The target is TsaE, a tRNA threonylcarbamoyladenosine biosynthesis protein from Salinibacter, represented by the sequence: MPDMPPTETNAIQDRLPRTTNSVEDTMALGARIAQGLSPGAVVALYGDLGTGKTHFVKGVAQGLGLPPAEVRSPTFTILAVHDDGDRPLYHFDAYRVQTPDEFVELGFETYVHGDGLTCIEWAGRVADLLPADTVPLQFHHVAPSTRRITLGAPDSSSSEDDR

The starting design is a minibinder of 86 residues: MRVTREVFEVELELKTRYRDNLIVHALHEYAKKLGMSLEVNSLDGLEFEVQRGGRRARVRVLRSSIEELSENRYRVRLEVEREDLN

Structure prediction before any mutation:
């Protein structure tokens, strides 16, 4: 048995790929995916600014019984901890990370072994730290109100900006 | 102008070698006691905020002490200053 599909990806793969036509649609997808994931699950979010990653995380919060308004677009935030719902949400943003050690020192590994759901924006900067069962999602701009979310990490030959 | 200074103490069971990880987890418990979310805004200087419903407060750790009680069990004591931002 040389290869087994990741358990968390299998739990949600039928919800993707998905084209969304509003912020509300993107949030609804996040909520449904969150409800299909088990404790300790990690979701890696890839995509350029404005592709809906943070609205997706607001939807995840909603699916966990947390107020989606508590999730904010990060400018200077590296980690936000939301622990007042059905399950904690650990929202990491690697945009400003200089080295992966910075994530480890803040507690990345201790949070992903816990009972919450971890969402990581700009995950390419910390790819070596991601658990093997991480759910990778790519976010694409299609039109002003339309996004496409697909299962998978960026191709290694891609020169997509991950800053 | 609203500034609160207080001491918060918590026992944590956590497998880590990093002091900053223990401090972040202690502040997680502090924010939970306040009914607020914790935000870590900078690795340099370990800048923290707590927030709920658009209300935000800066949290500064003025002093910290960490006592290892047993393997992977710690008592973390924080002297914090919380300043309302809005």
């Amino acid at each position: 048995m040389p290869d087994m599909p990741p358990t968390e990806t299998n739990a949600i793969q039928d919800r993707l790929p998905r084209t969304t036509n509003s912020v509300e649609d993107t949030m609804a997808l996040g909520a449904r995916i969150a409800q299909g994931l088990s404790p300790g699950a990690v979701v890696a979010l890839y995509g350029d600014l404005g592709t809906g990653k943070t609205h997706f995380v607001k939807g995840v919060a909603q699916g966990l019984g947390l107020p989606p308004a508590e999730v904010r677009s990060p400018t200077f935030t590296i980690l936000a901890v939301h622990d007042d719902g059905d399950r904690p949400l650990y929202h990491f943003d690697a945009y400003r990370v200089q080295t992966p050690d910075e994530f480890v020192e803040l507690g990345f590994e201790t949070y992903v072994h816990g009972d919450g759901l971890t969402c990581i924006e700009w995950a390419g900067r910390v790819a070596d730290l991601l658990p093997a069962d991480t759910v990778p999602l790519q976010f694409h701009h299609v039109a002003p109100s339309t996004r496409r979310i697909t299962l998978g990490a960026p191709d290694s030959s891609s020169s997509e900006d991950d800053r | 102008m609203r500034v609160t200074r207080e001491v918060f103490e918590v026992e944590l069971e956590l497998k880590t070698r990093y002091r900053d990880n223990l401090i972040v987890h202690a502040l997680h418990e502090y924010a939970k006691k306040l009914g607020m979310s914790l935000e870590v805004n900078s690795l340099d200087g370990l800048e923290f905020e707590v927030q709920r419903g658009g209300r935000r407060a800066r949290v500064r750790v003025l002093r910290s002490s960490i006592e290892e009680l047993s393997e992977n069990r710690y008592r973390v004591r924080l002297e914090v200053e919380r300043e309302d931002l809005n």

The site has two adjoining parts. Target residues I78 to H82 form a strand that pairs, backbone to backbone, with the binder's second strand. Beside it, a largely helical stretch of the target, from E102 to Y111, receives the binder's first helix and the preceding loop. Target residues E70, R72 and D83 add charge to the site.

The complexes described here are computed, and every binding outcome is a prediction drawn from them rather than a measurement. Each mutant is made from, and compared with, the best design so far, called the baseline.

Binding to the target after G53→Y is predicted to be sharply reduced. In the baseline, this loop glycine hydrogen-bonds through its backbone to target E70, whereas the mutant cannot be placed reliably on the target. The loop may need a conformation that glycine readily adopts, or may lack room for a ring.

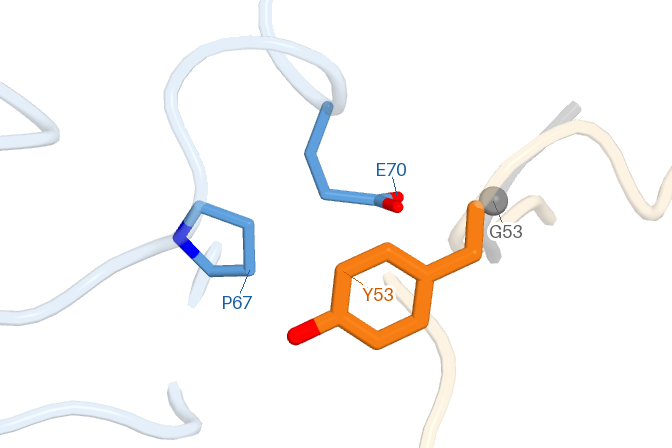
G53→Y laid onto the baseline pose near target P67 and E70, with the old residue in gray, the new side chain in orange and target residues in blue. Only one of the repeated predictions is pictured each time, with dashes for its possible hydrogen bonds; the text goes by what most predictions agree on, which may be fewer bonds.

The takeaway for N41→L is that predicted binding deteriorates markedly. The loop asparagine rests against target F76 and hydrogen-bonds to T77, while leucine only grazes these residues and I78. Binder H28, K32 and S37 also lose contacts, suggesting that the polar amide helps seat the wider interface.

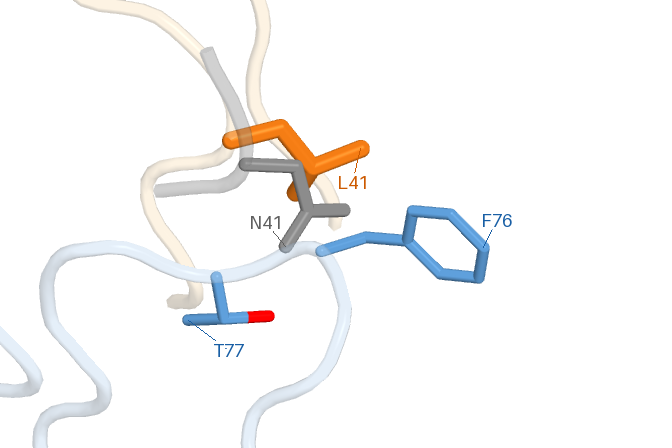
N41→L beside target F76 and T77.

On a first reading, N21→H seems to hurt modelled binding. In the first helix, histidine keeps the asparagine's contacts with target E105, G107 and T110, and also reaches L106. However, binder H25 loses its hydrogen bond to target T110, and binder L38 its packing against target V81, so fitting the ring may come at a cost elsewhere.

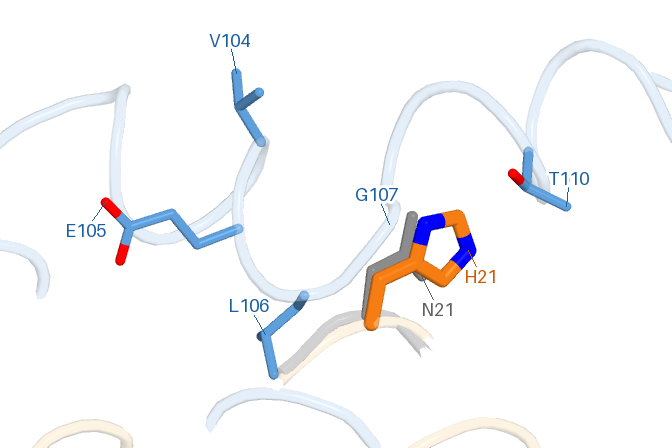
N21→H among target V104, E105, L106, G107 and T110.

Predicted binding after H25→L is greatly reduced. One helical turn further along, this histidine hydrogen-bonds to target T110 and lies against Y111. With leucine, no dependable complex emerges, plausibly because a purely nonpolar side chain cannot combine packing with hydrogen bonding as imidazole does.

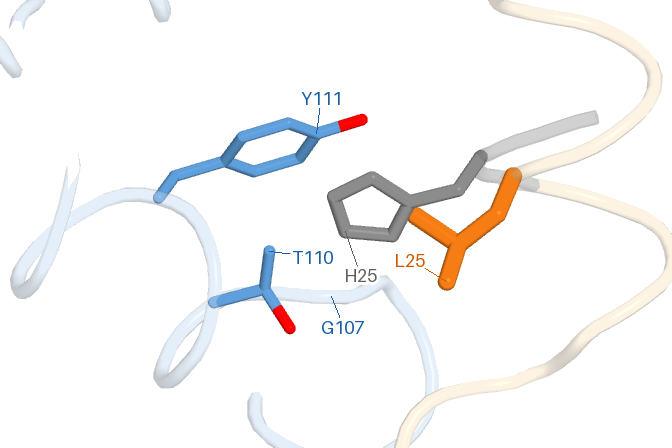
H25→L near target G107, T110 and Y111.

For D20→L, the conclusion is that predicted binding improves greatly. Aspartate, early in the first helix, holds a negative charge close to that of target E105. Leucine instead packs against E105 and L106, and probably gains from both the relief of repulsion and the added nonpolar contact. Although binder H28 loses its hydrogen bond to target Y111, this mutant becomes the baseline.

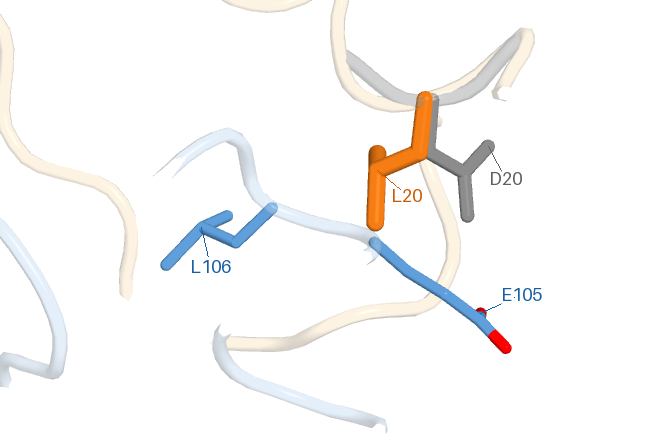
D20→L beside target E105 and L106.

L27→M appears to help computed binding. Neither side chain at this first-helix position makes a lasting contact with the target, so direct contacts do not explain the result. The bond from binder H28 to target Y111 returns, perhaps through a small adjustment of the helix. M27 is carried forward alongside L20.

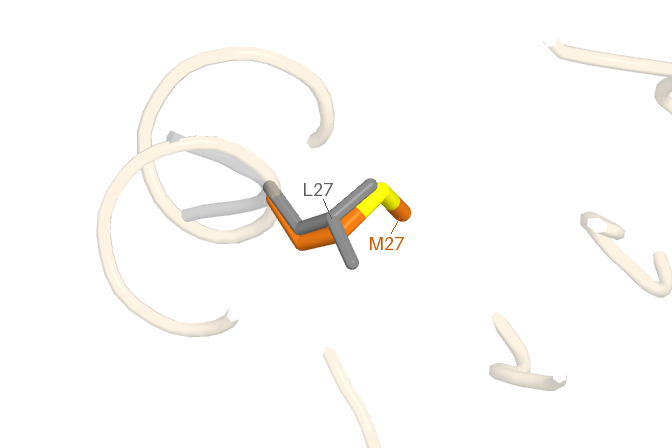
L27→M, with no target residue close enough to be drawn.

Binding after L20→Y is expected to be much weaker. Tyrosine meets the same target residues as leucine, E105 and L106, but binder S37 and L38 cease to pack against target H82 and V81. The larger side chain may shift the binder enough to loosen its second strand.

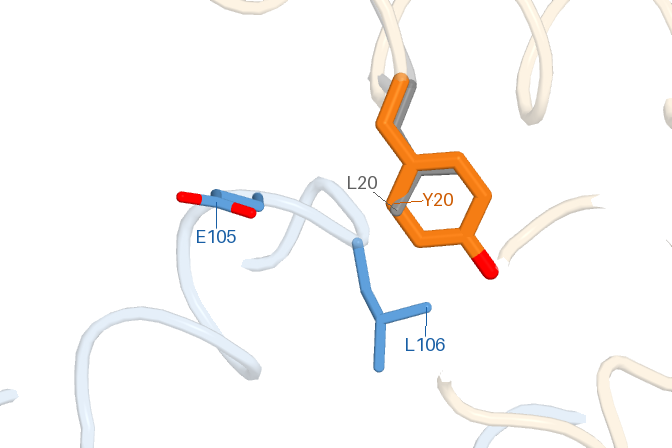
L20→Y next to target E105 and L106.

The result for K15→H, L20→F and K32→I together is that predicted binding deteriorates severely. In the baseline, loop residue K15 only brushes target T110, L20 packs against target E105 and L106, and K32 in the first helix forms a salt bridge with target D83. The mutant has no trustworthy placement. Isoleucine cannot form that salt bridge, but the loss cannot be assigned to any one replacement.

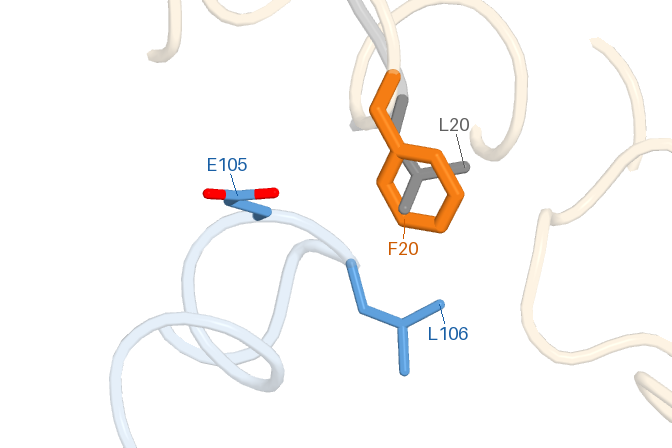
L20→F from the triple mutant, laid onto the baseline pose beside target E105 and L106.

Taken together, L14→F, H28→Y and R52→K seem to hurt modelled binding badly. Loop position 14 still touches target T110, and position 52 in the third strand keeps a salt bridge with target D84. In the first helix, Y28 retains the histidine's contacts with target V81 and D83 but lacks its hydrogen bond to Y111. Binder N21, K32 and S37 also lose contacts, although S37 gains a bond to the backbone of target V81. The larger rings may disturb the fit, but their effects are not separated.

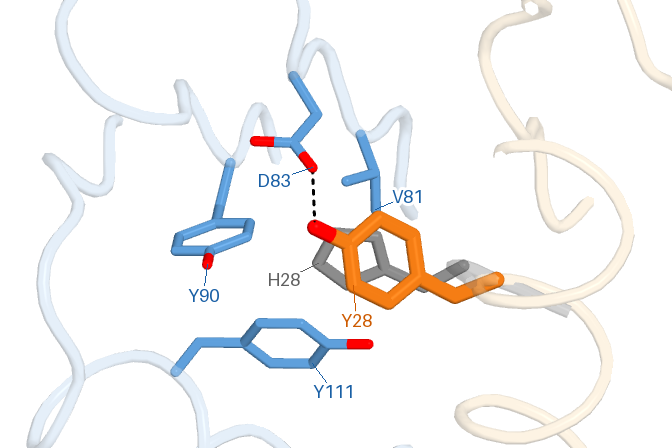
H28→Y among target V81, D83, Y90 and Y111.

Binding to the target after S37→T is predicted to be reduced. This second-strand serine both touches target H82 and hydrogen-bonds to it, and threonine preserves only the packing. Its extra methyl group may turn the hydroxyl away from its partner.

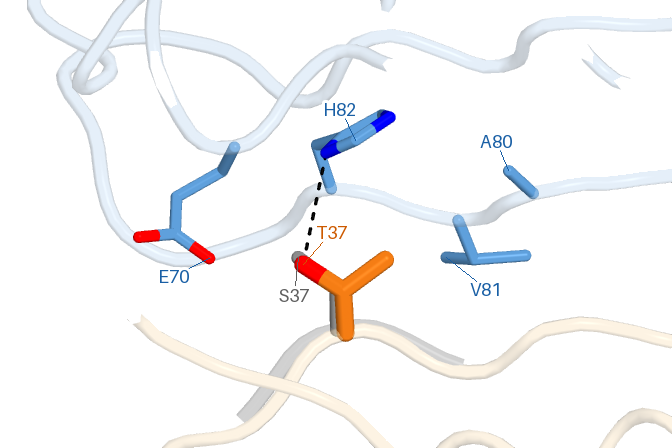
S37→T near target E70, A80, V81 and H82.

The takeaway for K15→P is that predicted binding holds steady. Proline settles against target T110, which the lysine hardly reaches, but this added loop contact apparently brings little net benefit. The baseline keeps K15.

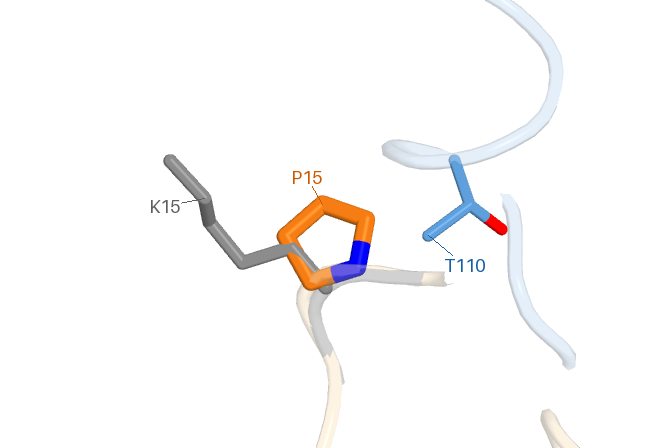
K15→P beside target T110.

H28→K appears to weaken computed binding substantially. Lysine lies against target V81 and Y111 but makes neither of the histidine's hydrogen bonds, to D83 and Y111. It also forms no salt bridge with D83, and a new contact between binder V24 and target L106 does not compensate. Well-placed polar atoms seem to matter more here than positive charge.

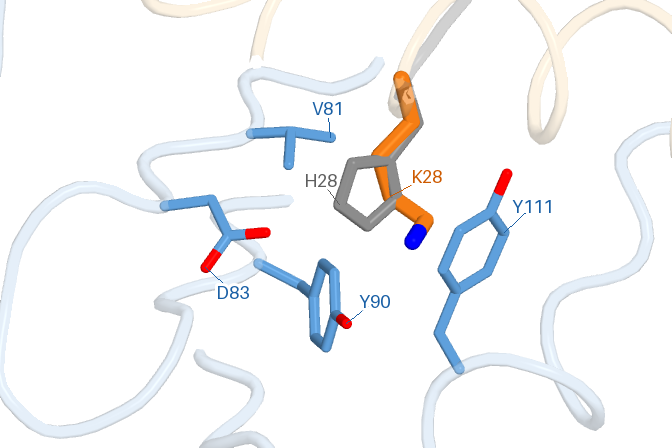
H28→K among target V81, D83, Y90 and Y111.

Predicted binding after L20→F alone is reduced. Phenylalanine still contacts target E105 and L106, but binder S37 loses its hold on target H82, and binder L38 its packing against target V81. The penalty is milder than with tyrosine, yet both rings disturb the same strand, which suggests that leucine is closer to the size this position accommodates.

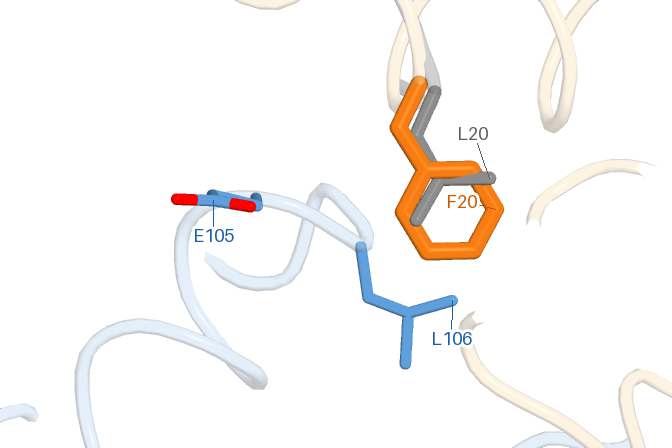
L20→F as a single replacement beside target E105 and L106.

For N21→T, E39→I and L43→N together, the finding is that predicted binding improves. T21 keeps the backbone bond to target E105 and trades the asparagine's contacts with target L106 and T110 for hydrogen bonds to the backbone of E105 and G107. In the second strand, I39 packs against target T77 and A80, which glutamate only skims. Loop residue N43 gives up the leucine's contact with target I78, stays against E102 and L106, and adds a bond to the E102 backbone.

Elsewhere, binder V24 gains contact with target L106, while binder N41 leaves target F76. Short polar side chains suit exposed backbone, and β-branched isoleucine suits a strand, but no replacement can be credited individually. All three enter the baseline.

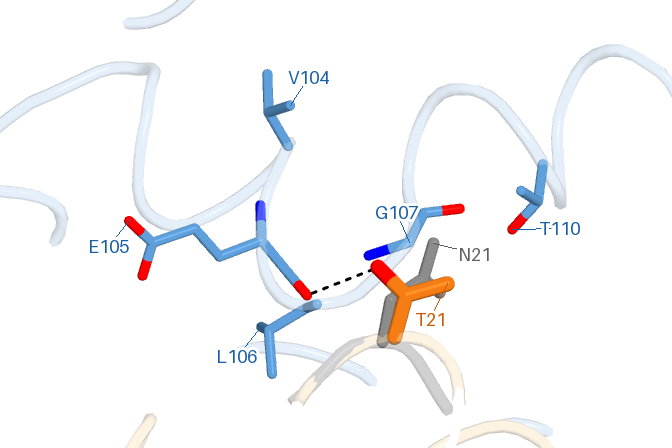
N21→T among target V104, E105, L106, G107 and T110.

I39→R seems to hurt modelled binding severely. Arginine touches and hydrogen-bonds to target T77, but loses the isoleucine's contact with A80 and brings a positive charge close to target R72. Repulsion is a likely cause, and may also explain why binder V40 parts from target L106 and binder N43 loses its bond to target E102.

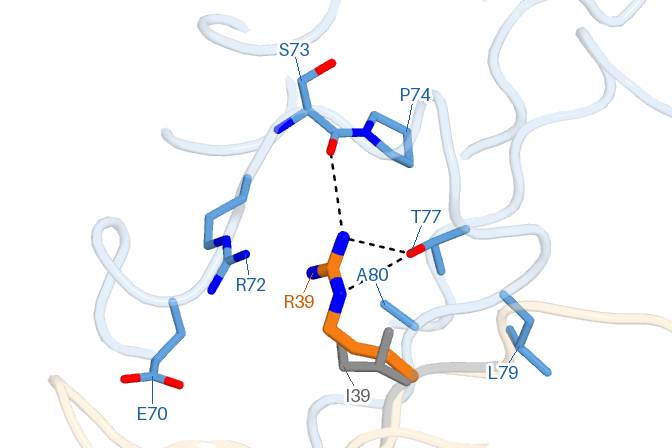
I39→R with nearby target residues, including R72, T77, L79 and A80.

Binding after L20→K, V24→L and L38→I is predicted to fall steeply. K20 forms a salt bridge with target E105 but loses the leucine's packing against L106. Helix position 24 still meets target L106, and strand position 38 still pairs with target V81, while binder H28, V40 and N43 each lose a contact. Nonpolar packing may be worth more than a charge pair at position 20, although the other two changes in shape could equally be responsible.

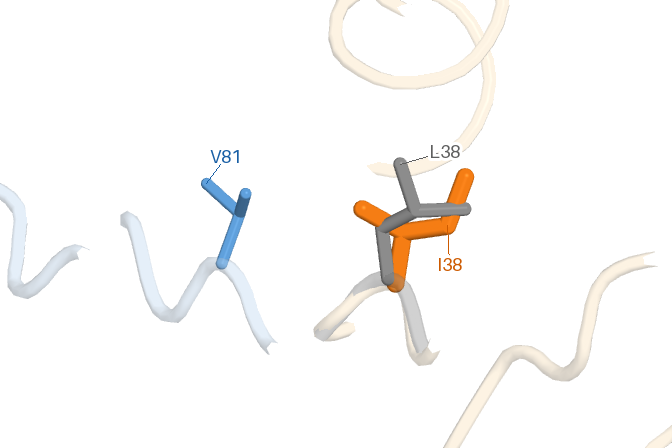
L38→I beside target V81.

The outcome for T21→N, I39→K and N41→S is that predicted binding deteriorates greatly, and the binder adopts a different pose. Position 21 moves from target E105 and G107 to R96 and E102. Position 39 leaves target T77 and A80 for a salt bridge with E70, and position 41 exchanges its bond to target T77 for one from its backbone to R72. Altering both parts of the interface at once may leave too little to hold the earlier arrangement.

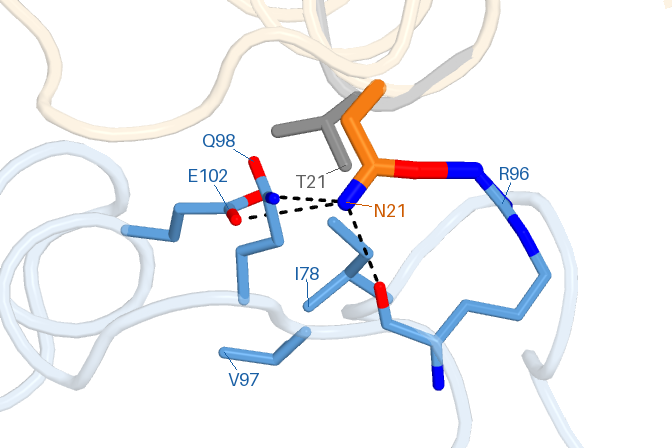
T21→N with the baseline binder laid onto the new pose, near target I78, R96, V97, Q98 and E102.

H25→P appears to damage computed binding heavily. Proline keeps none of the histidine's contacts with target T110 and Y111. Binder T21 also detaches from target G107, and binder H28 loses its bond to target Y111, though binder N43 gains one to target E105. Proline may distort the helix, but leucine also fares poorly here, which points to the loss of histidine itself.

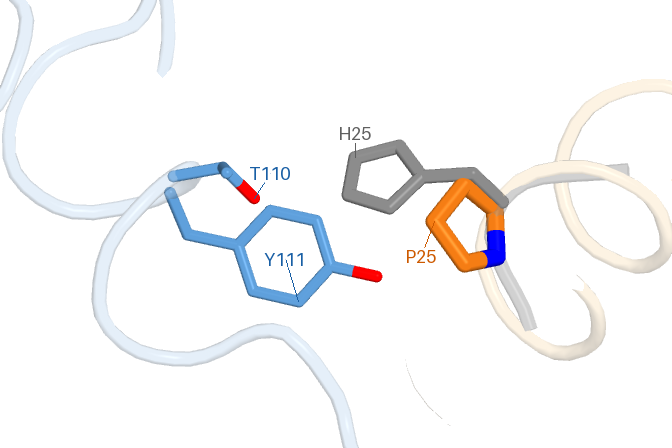
H25→P beside target T110 and Y111.

The best design of the series carries D20→L, N21→T, L27→M, E39→I and L43→N. It has a confidently modelled interface and is predicted to bind far better than the starting design.

Its sequence is: MRVTREVFEVELELKTRYRLTLIVHAMHEYAKKLGMSLIVNSNDGLEFEVQRGGRRARVRVLRSSIEELSENRYRVRLEVEREDLN

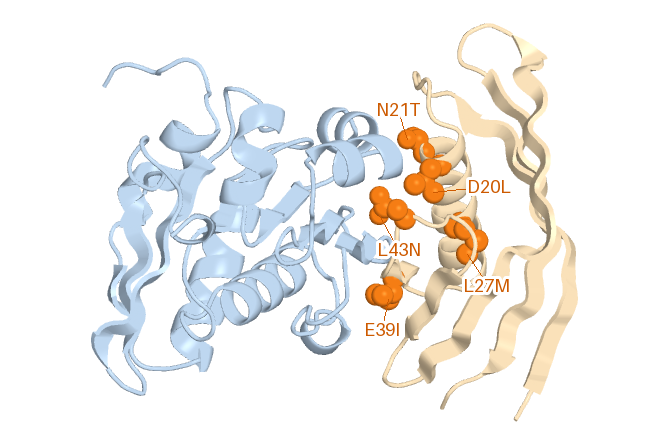
The whole final complex, with the target in pale blue, the binder in pale orange and the side chains that differ from the start as orange spheres.

The predictions favor a binder that engages both parts of the site. Along the binder's first helix, they prefer a medium-sized aliphatic residue at position 20, against target E105 and L106, and histidines at 25 and 28, which combine packing with hydrogen bonds to target T110, Y111 and D83. Binder K32 supplies a salt bridge to that same aspartate, and methionine at 27 seems to help indirectly.

Along the second strand, binder L38 and V40 pair with the target backbone, flanked by small polar side chains: serine at 37 for target H82 and asparagine at 41 for target T77. Binder T21, I39 and N43 are favored as a set, offering short hydrogen-bonding groups to the target backbone and a nonpolar surface to target T77 and A80. Glycine is preferred at binder position 53, beside target E70.

The predictions disfavor like charges near target E105 or R72, aromatic rings at binder positions 20, 21 and 53, and replacements that sacrifice the hydrogen bonds at 25, 28, 37 or 41. They favor a new local contact chiefly when the binder's helix and strand both remain seated on the target.